How does an antibody grip a surface where exposed backbone and small nonpolar patches lie among charged side chains? This site on a C40 family peptidase from the Terrabacteria group poses that problem.

Target sequence: MSVATAYLGTPYVWGGAAPGGFDCSGLVQYVYAQLGIRLPRVDTAQRAAGVEVSALDARPGDLVWKPGHIGIYIGGGRMIHAPKPGDVVKIASVDAVGMTTFVRVG

Starting antibody Fv: VH: EVQLVESGGGLVQPGGSLRLSCAASGFDFDLYAMHWVRQAPGKGLEWVASIVPISGFISYADSVKGRFTISADTSKNTAYLQMNSLRAEDTAVYYCAREDLEEEDWDTYGGYLDYWGQGTLVTVSS VL: DIQMTQSPSSLSASVGDRVTITCRASQSIYDNLAWYQQKPGKAPKLLIYSASILQSGVPSRFSGSRSGTDFTLTISSLQPEDFATYYCQQRDSSVIYTFGQGTKVEIK

Folding the sequences together gives this model.
């Protein structure tokens, strides 16, 4: 959780996976690399890299996914994500974005 | 009640330094970016700098890069602007403002300043 | 940096008039555009964000729209309290913020 907050405000950049610009799965990959965990580049592979958990069992640090999008859960029904072109890494409601799946890695 | 209270303005000679403070209250400081925006007498608004205090992400206008430093202390809910090598053209009212980091829905873009302080005057004059 | 061209620089209007103010961006900024109102001696006040969304507490006579890189603030029926200076403001993809030069709306 605290590692992901270090990138709030960073621009969205399609294909970005490093500080200076991220897309959704690039942010996830980079944050987890700082924790010593290598994740795949694309969201569907990241979803498959862990074990699905229920929303009730979700905890900060879990991945949250829907087809085509992924973020990092921070608790309280909220996530950090790199949302879309023209935007920045920011906080969002898991429900408002319509995320469907929580995944625990590691 | 949201409050942003600027302080630290005053008269300073060219080449001098001044530190502005913006004390914030009434909201979760960790969920906002903090901004400095200035307005020279009789002129329009000019964005100066921003910081995301929880991440340390910082942006500057080209006109102040290398001379001004924005910072924040999350334990005090306060943003700062250290202004060095001041010039006459830096004379302005300096406003503190906040930007919400939480998105309202998927289609909404951020980057807007929803609350502003009342400003503090900086005068750079011999 | 993205340039914001705001027009007109000033206008005179009567109570009840429809007023239109425009901002043009030199490049695509998506909907990263806000409108502010400023009265003399006061801090600016947010009116519209994300190009077209009305801030809470702002009267419905204010509206915003976008066509490509052209953005418009409209006051459908000008009221006495609307005589002020209006600014647009954008955030670009490098997280740099820019204001238009302002439009002063005066009583005719």
């Amino acid at each position: 959780m605290s590692v992901a907050t270090a990138y709030l405000g960073t621009p969205y950049v399609w294909g970005g996976a490093a500080p200076g610009g991220f897309d959704c799965s690039g942010l996830v990959q980079y944050v987890y690399a700082q924790l010593g965990i290598r994740l795949p580049r694309v969201d569907t592979a990241q979803r498959a890299a862990g074990v699905e958990v229920s929303a009730l069992d979700a905890r900060p640090g879990d991945l949250v996914w829907k087809p085509g999008h992924i973020g990092i859960y921070i608790g309280g029904g909220r996530m950090i994500h790199a949302p879309k072109p023209g935007d920045v890494v920011k906080i969002a409601s898991v429900d408002a974005v319509g995320m469907t799946t929580f995944v625990r890695v590691g | 009640e949201v409050q942003l209270v600027e302080s630290g303005g005053g008269l300073v000679q060219p080449g001098g330094s001044l530190r502005l403070s913006c004390a914030a209250s009434g909201f979760d400081f960790d969920l906002y970016a903090m901004h400095w925006v200035r307005q020279a007498p009789g002129k329009g608004l000019e964005w100066v700098a921003s910081i995301v205090p929880i991440s340390g992400f910082i942006s500057y206008a080209d006109s102040v890069k290398g001379r001004f430093t924005i910072s924040a202390d999350t334990s005090k809910n306060t943003a700062y602007l250290q202004m060095n090598s001041l010039r006459a053209e830096d004379t302005a009212v300096y406003y503190c403002a906040r930007e919400d980091l939480e998105e309202e829905d998927w289609d909404t873009y951020g980057g807007y300043l929803d609350y502003w302080g009342q400003g503090t005057l900086v005068t750079v004059s011999s | 940096d993205i340039q914001m061209t705001q027009s007109p620089s000033s206008l005179s209007a009567s109570v009840g008039d429809r007023v239109t103010i425009t901002c043009r961006a030199s490049q695509s900024i998506y909907d990263n555009l806000a409108w502010y109102q400023q009265k003399p001696g006061k801090a600016p006040k947010l009116l519209i964000y994300s190009a077209s969304i009305l801030q809470s507490g702002v009267p419905s006579r204010f509206s915003g729209s976008r066509s490509g890189t052209d953005f418009t603030l409209t006051i459908s029926s000008l009221q006495p309290e609307d005589f002020a200076t209006y600014y647009c403001q954008q955030r670009d993809s490098s997280v740099i913020y820019t204001f238009g030069q302002g439009t002063k709306v005066e009583i005719k």

All structures and binding effects here are computed and would need confirming by experiment. Numbering is sequential along each chain, and each step is compared with the reference, the best design so far.

## Step 1

With aspartate in place of heavy-chain Tyr109 and arginine in place of light-chain Tyr30, would binding suffer?

Yes, predicted binding suffers. Both tyrosines lie against the target's Lys84–Asp87 loop. The replacements trade that packing for a salt bridge and a hydrogen bond, and the aspartate sits near the like-charged target Asp87. Either edit could be responsible.

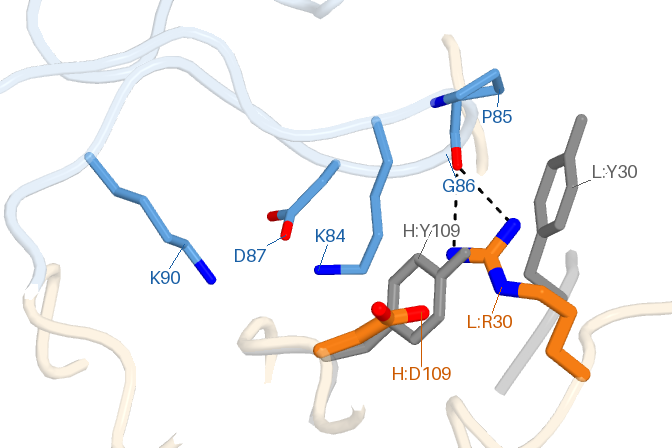
Heavy-chain Asp109 and light-chain Arg30 (orange) replace tyrosines (gray) near target Lys84, Pro85 and Asp87 (blue). Only one of the repeated predictions is pictured each time, with dashes for its possible hydrogen bonds; only those that persist from model to model count as bonds in the text.

## Step 2

Is it true that phenylalanine in place of light-chain Tyr30 weakens binding?

No, computed binding is comparable, and the reference stays. Either ring rests on target Pro85 and Gly86, suggesting that the hydroxyl adds little.

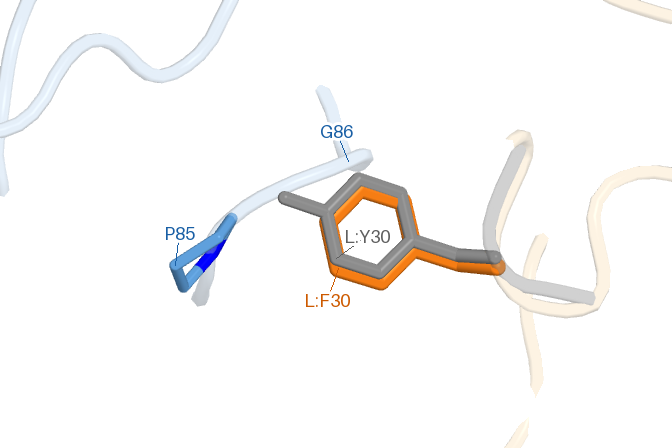
Phenylalanine replaces light-chain Tyr30 beside target Pro85 and Gly86.

## Step 3

What happens with tyrosines in place of heavy-chain Leu31 and Phe57?

Binding is predicted to improve, and this becomes the reference. The first tyrosine settles against target Ile91, which leucine only grazes; the second keeps phenylalanine's contacts with target Gly9, Thr10 and Pro11. The added packing may help, but neither edit is tested alone.

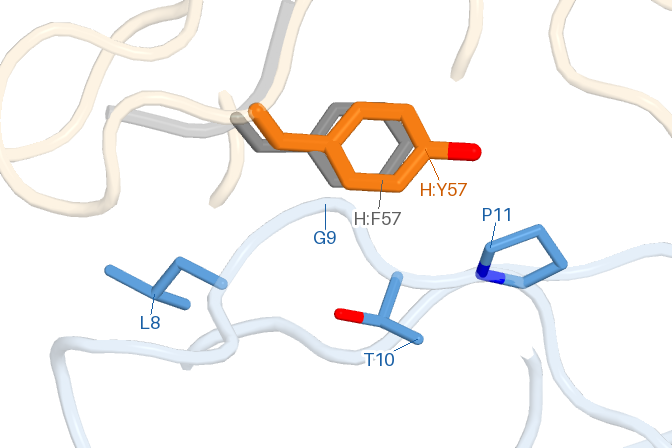
Tyrosine replaces heavy-chain Phe57 beside target Gly9, Thr10 and Pro11.

## Step 4

Would binding suffer with tyrosine in place of heavy-chain Asp30 and arginine in place of light-chain Tyr30?

Yes, modelled binding weakens. The new tyrosine finds no lasting partner, while arginine touches target Pro85 but loses Gly86. A flat ring may cover this turn better than a flexible, charged chain.

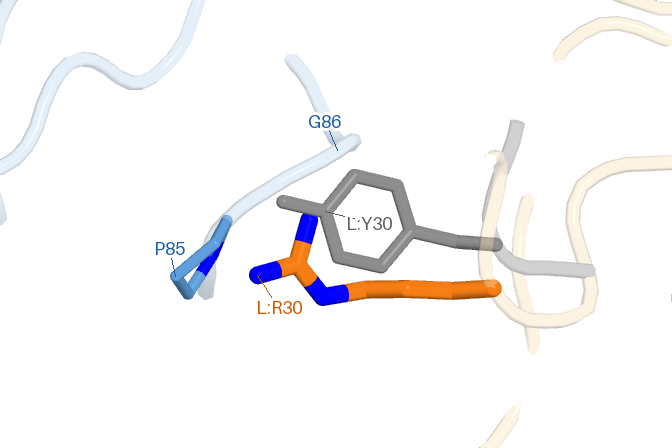
Arginine replaces light-chain Tyr30 near target Pro85 and Gly86.

## Step 5

Does tryptophan in place of heavy-chain Glu102, with phenylalanine in place of light-chain Val95, make a poorer binder?

Yes, a far poorer one is predicted. Tryptophan lies against target Arg78 but cannot reproduce glutamate's salt bridge to it. Phenylalanine meets target Val88 instead of Pro11, so both edits alter the interface.

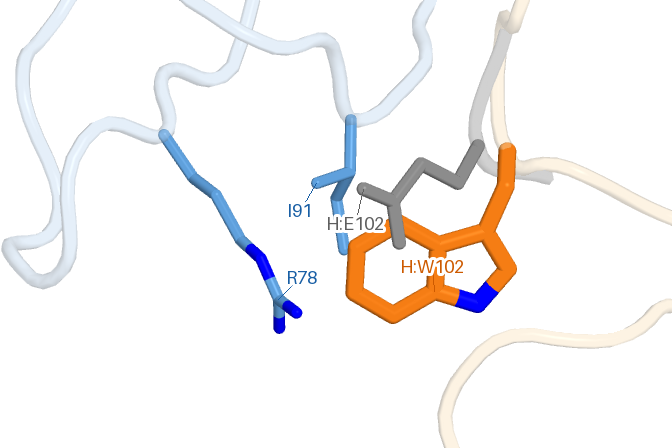
Tryptophan replaces heavy-chain Glu102 beside target Arg78 and Ile91.

## Step 6

How does binding respond to arginine in place of heavy-chain Tyr57 and leucine in place of heavy-chain Glu103?

It is expected to deteriorate. Arginine keeps the existing contacts and adds a hydrogen bond to the backbone of target Gly9. Leucine forfeits glutamate's hydrogen bond to target His81 and salt bridge with Lys90, which plausibly outweighs that gain.

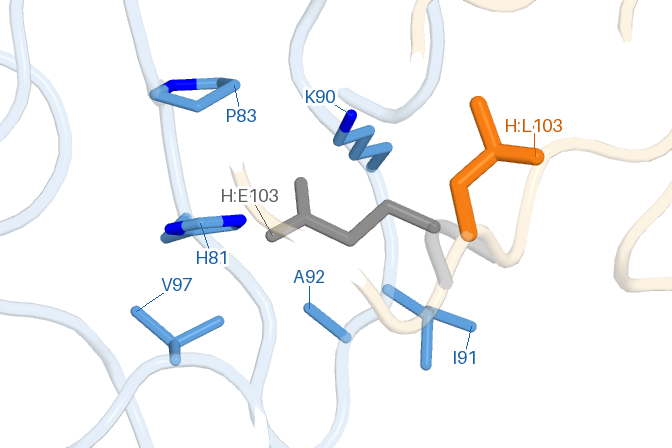
Leucine replaces heavy-chain Glu103 near target His81, Lys90 and Ile91.

## Step 7

If arginine stood in place of heavy-chain Ser55, would binding suffer?

Yes, predicted binding suffers greatly. Serine nestles against target Ala6, Tyr7 and Leu8, hydrogen-bonding to the leucine's backbone. Arginine may be too large, though the variant yields no reliable structure to confirm this.

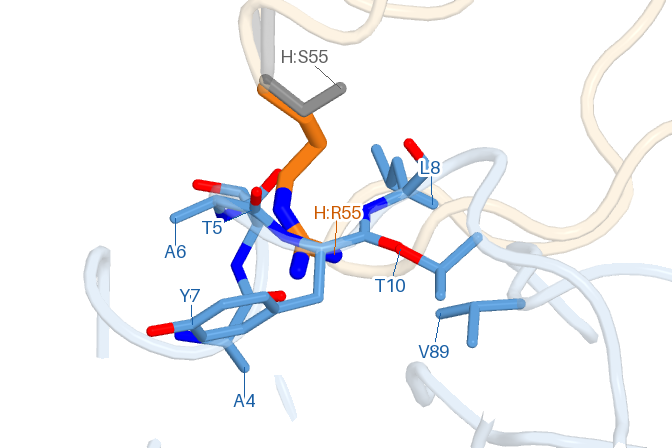
Arginine replaces heavy-chain Ser55, overlaid on the earlier design's pose near target Ala6, Tyr7 and Leu8.

## Step 8

Is binding poorer with glycine in place of heavy-chain Ser55 and isoleucine in place of heavy-chain Tyr109?

Yes, computed binding is far poorer. Both original side chains fit against the target and hydrogen-bond to its backbone, and neither replacement has a hydroxyl. The variant's placement is uncertain, leaving the cause unresolved.

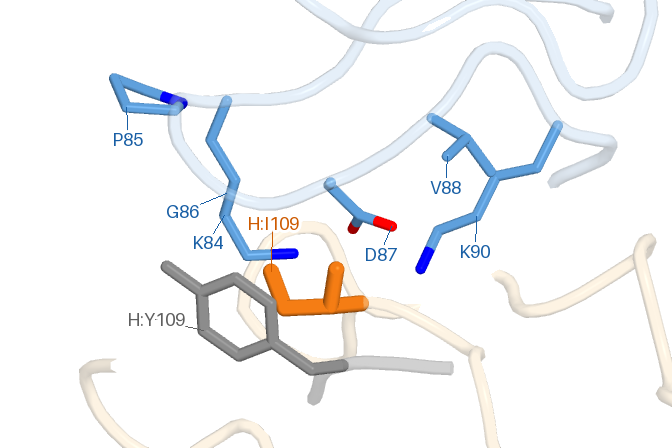
Isoleucine replaces heavy-chain Tyr109, overlaid on the earlier design's pose near target Lys84, Gly86 and Asp87.

## Step 9

What happens when the binder carries arginine in place of heavy-chain Ala33?

Predicted binding improves, giving a new reference. Alanine makes no lasting contact, whereas arginine reaches from CDR-H1 to touch target Gly9 and hydrogen-bond to its backbone. A long donor seems well suited to bridging this gap.

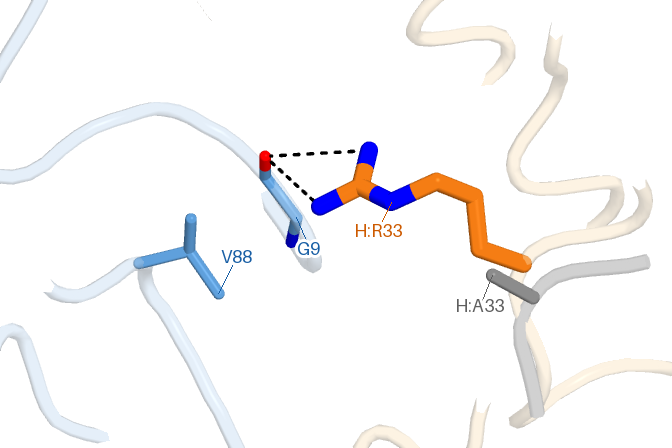
Arginine replaces heavy-chain Ala33 near target Gly9 and Val88.

## Step 10

Would glutamate in place of heavy-chain Tyr31 and aspartate in place of heavy-chain Thr108 harm binding?

No, modelled binding actually improves, and both edits join the reference. Glutamate keeps contact with target Ile91 and adds a salt bridge to Arg78. The backbone hydrogen bond from heavy-chain position 108 moves from target Lys84 to Lys90. Extra negative charge may suit these basic neighbours, although heavy-chain Glu103 loses its salt bridge.

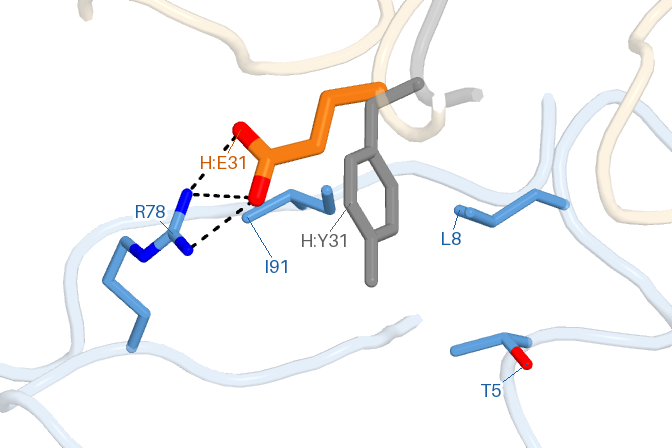
Glutamate replaces heavy-chain Tyr31 near target Arg78 and Ile91.

## Step 11

Is it true that glutamate in place of heavy-chain Leu101 weakens binding?

Yes, the predicted loss is large. Leucine's backbone hydrogen-bonds to that of target Ile91, while glutamate only skims the strand. The side chain apparently helps position the CDR-H3 backbone.

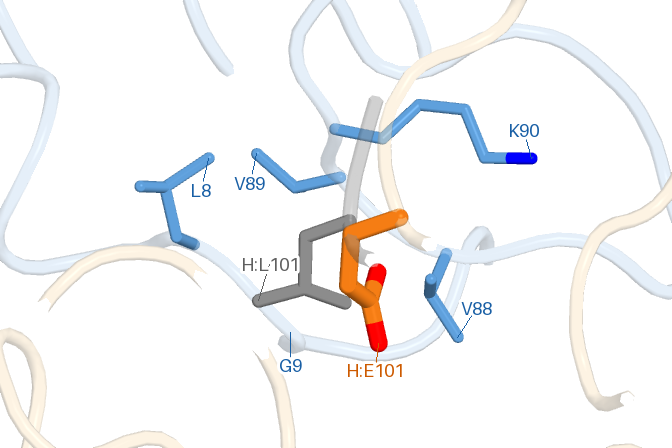
Glutamate replaces heavy-chain Leu101 near target Val88, Val89 and Lys90.

## Step 12

What follows from glutamine in place of heavy-chain Arg33 and tyrosine in place of light-chain Arg91?

Binding is expected to deteriorate sharply. These arginines donate hydrogen bonds to the target backbone at Gly9 and Gly86, respectively. Losing them could matter, but no dependable structure shows what the replacements do.

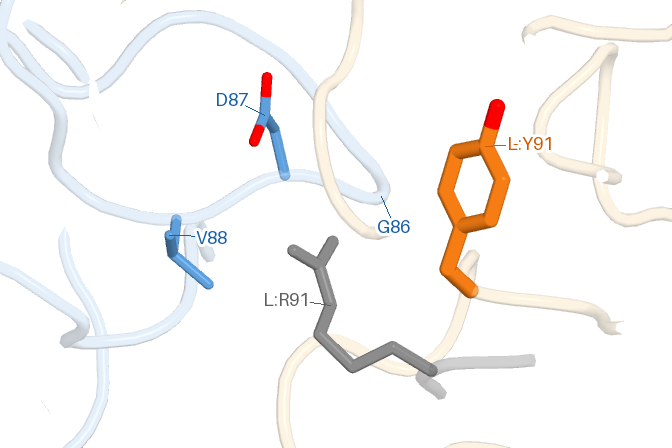
Tyrosine replaces light-chain Arg91 near target Gly86, Asp87 and Val88.

## Step 13

With tyrosine in place of heavy-chain Leu101 and phenylalanine in place of heavy-chain Glu102, would binding suffer?

Yes, computed binding falls steeply. Both rings touch the target, but the backbone bond to its Ile91 and the salt bridge to its Arg78 disappear. Packing seems a poor substitute for these polar links.

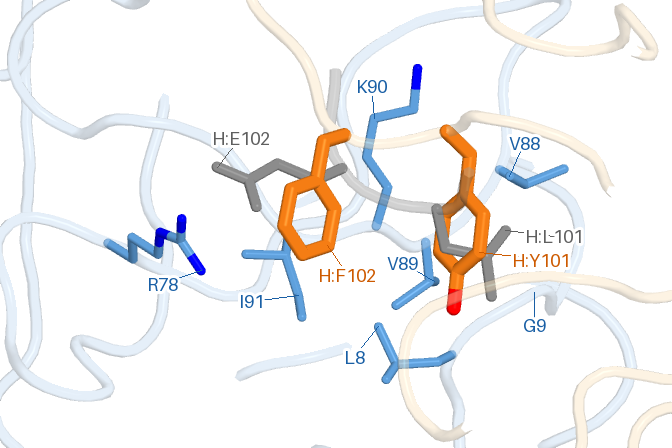
Tyrosine and phenylalanine replace heavy-chain Leu101 and Glu102 near target Arg78, Lys90 and Ile91.

## Step 14

Does isoleucine in place of heavy-chain Leu101, with glycine in place of light-chain Ser93, weaken binding?

Yes, predicted binding is much weaker. Isoleucine keeps the backbone bond and adds contact with target Leu8; glycine, like serine, scarcely reaches target Pro11. Heavy-chain Arg33 loses its hydrogen bond, but the contacts do not fully explain so large a drop.

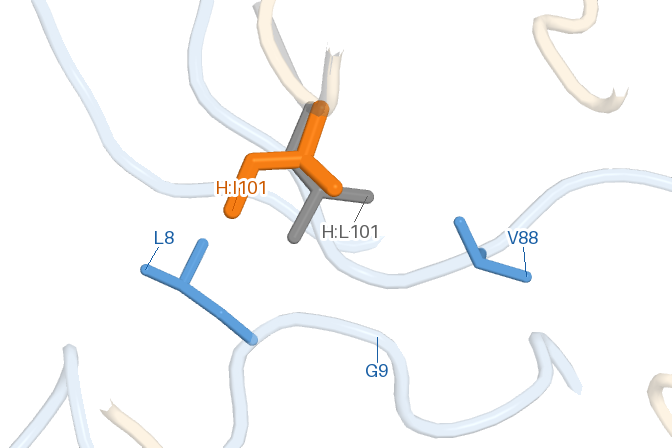
Isoleucine replaces heavy-chain Leu101 near target Leu8, Gly9 and Val88.

## Step 15

What does phenylalanine in place of heavy-chain Ser55 do to binding?

Modelled binding deteriorates severely. The ring retains only the contact with target Ala6, losing Tyr7 and the hydrogen bond to Leu8. As with arginine here, bulk is a likely problem.

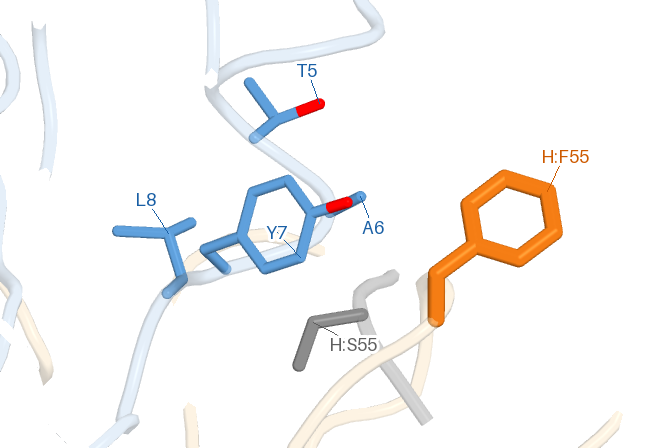
Phenylalanine replaces heavy-chain Ser55 near target Ala6, Tyr7 and Leu8.

## Step 16

Would binding suffer with phenylalanine in place of heavy-chain Tyr109?

No, it is predicted to hold steady, and the reference stays. Contacts with target Lys84, Gly86 and Asp87 persist, as does the backbone's hydrogen bond to target Lys90. In this design, the ring appears sufficient.

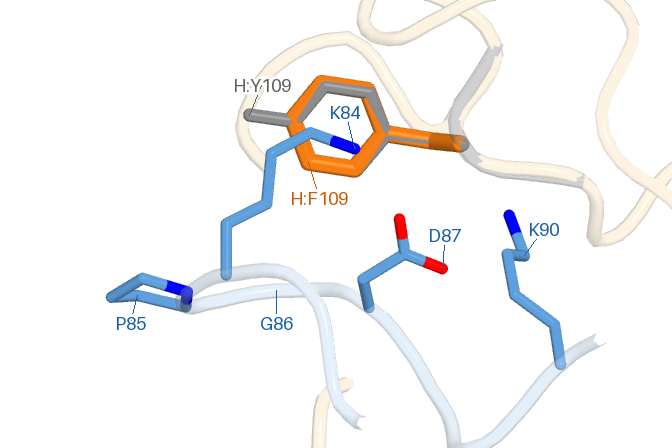
Phenylalanine replaces heavy-chain Tyr109 beside target Lys84, Gly86 and Asp87.

## Step 17

Is binding poorer with isoleucine in place of heavy-chain Val52?

Yes, computed binding is poorer. Valine sits against target Leu8, which the larger isoleucine merely brushes. Heavy-chain Arg33, Ile54 and Ser55 also lose contacts, suggesting that one extra carbon disturbs the surrounding fit.

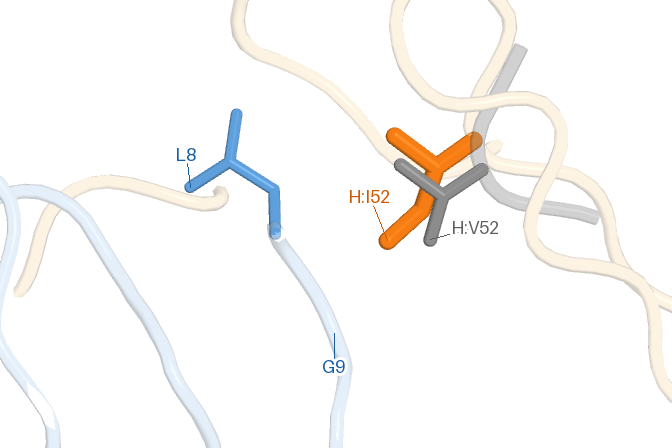
Isoleucine replaces heavy-chain Val52 near target Leu8 and Gly9.

## Step 18

What happens with leucine in place of heavy-chain Ile54?

Predicted binding declines. Both isomers rest on target Thr5, so the contacts leave the difference unexplained.

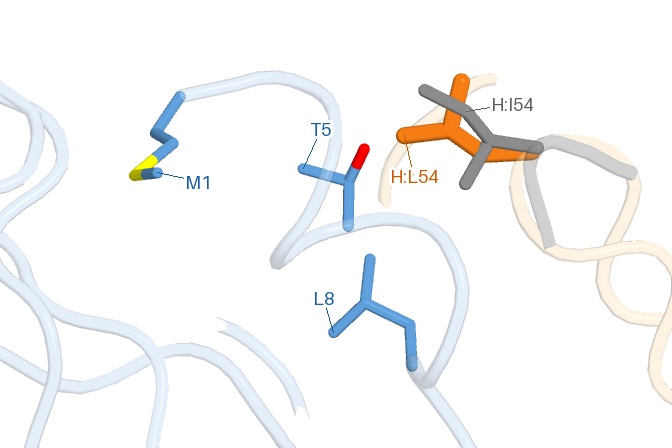
Leucine replaces heavy-chain Ile54 near target Met1, Thr5 and Leu8.

## What the predictions favor

The best design comes from step 10 and is predicted to bind far better than the start. It carries forward heavy-chain Glu31, Arg33, Tyr57 and Asp108.

Final sequence: VH: EVQLVESGGGLVQPGGSLRLSCAASGFDFDEYRMHWVRQAPGKGLEWVASIVPISGYISYADSVKGRFTISADTSKNTAYLQMNSLRAEDTAVYYCAREDLEEEDWDDYGGYLDYWGQGTLVTVSS VL: DIQMTQSPSSLSASVGDRVTITCRASQSIYDNLAWYQQKPGKAPKLLIYSASILQSGVPSRFSGSRSGTDFTLTISSLQPEDFATYYCQQRDSSVIYTFGQGTKVEIK

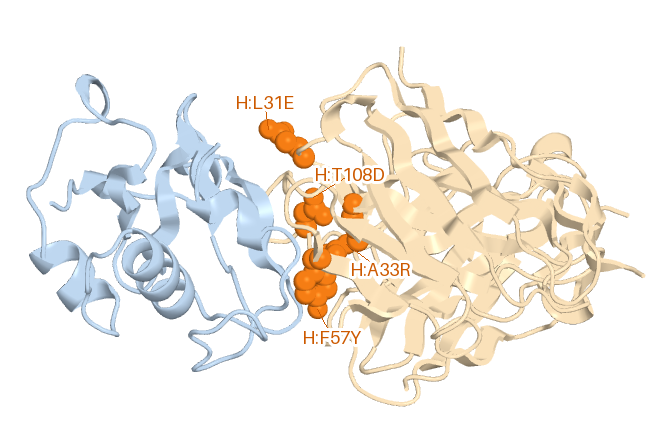
The final complex shows the target in pale blue, the binder in pale orange and side chains changed from the start as orange spheres.

The predictions favor a binder that hydrogen-bonds to the target's backbone, using long donors at heavy-chain Arg33 and light-chain Arg91, a small hydroxyl at heavy-chain Ser55, and the main chain of heavy-chain Leu101 and Glu103. They favor acids at heavy-chain positions 31, 102, 103 and 108, near target Arg78, His81 and Lys90, although that evidence comes from paired edits.

Aromatic rings suit light-chain position 30 and heavy-chain position 109, where phenylalanine serves about as well as tyrosine. Heavy-chain Tyr57 covers target Thr10 and Pro11, and heavy-chain Trp106 makes broad contact but is never varied.

The predictions argue against bulk at heavy-chain Ser55, charge at heavy-chain Leu101, and trading the interface's glutamates for nonpolar side chains. Even conservative swaps at heavy-chain Val52 and Ile54 lower predicted binding, so shape appears to matter there as well as hydrophobicity.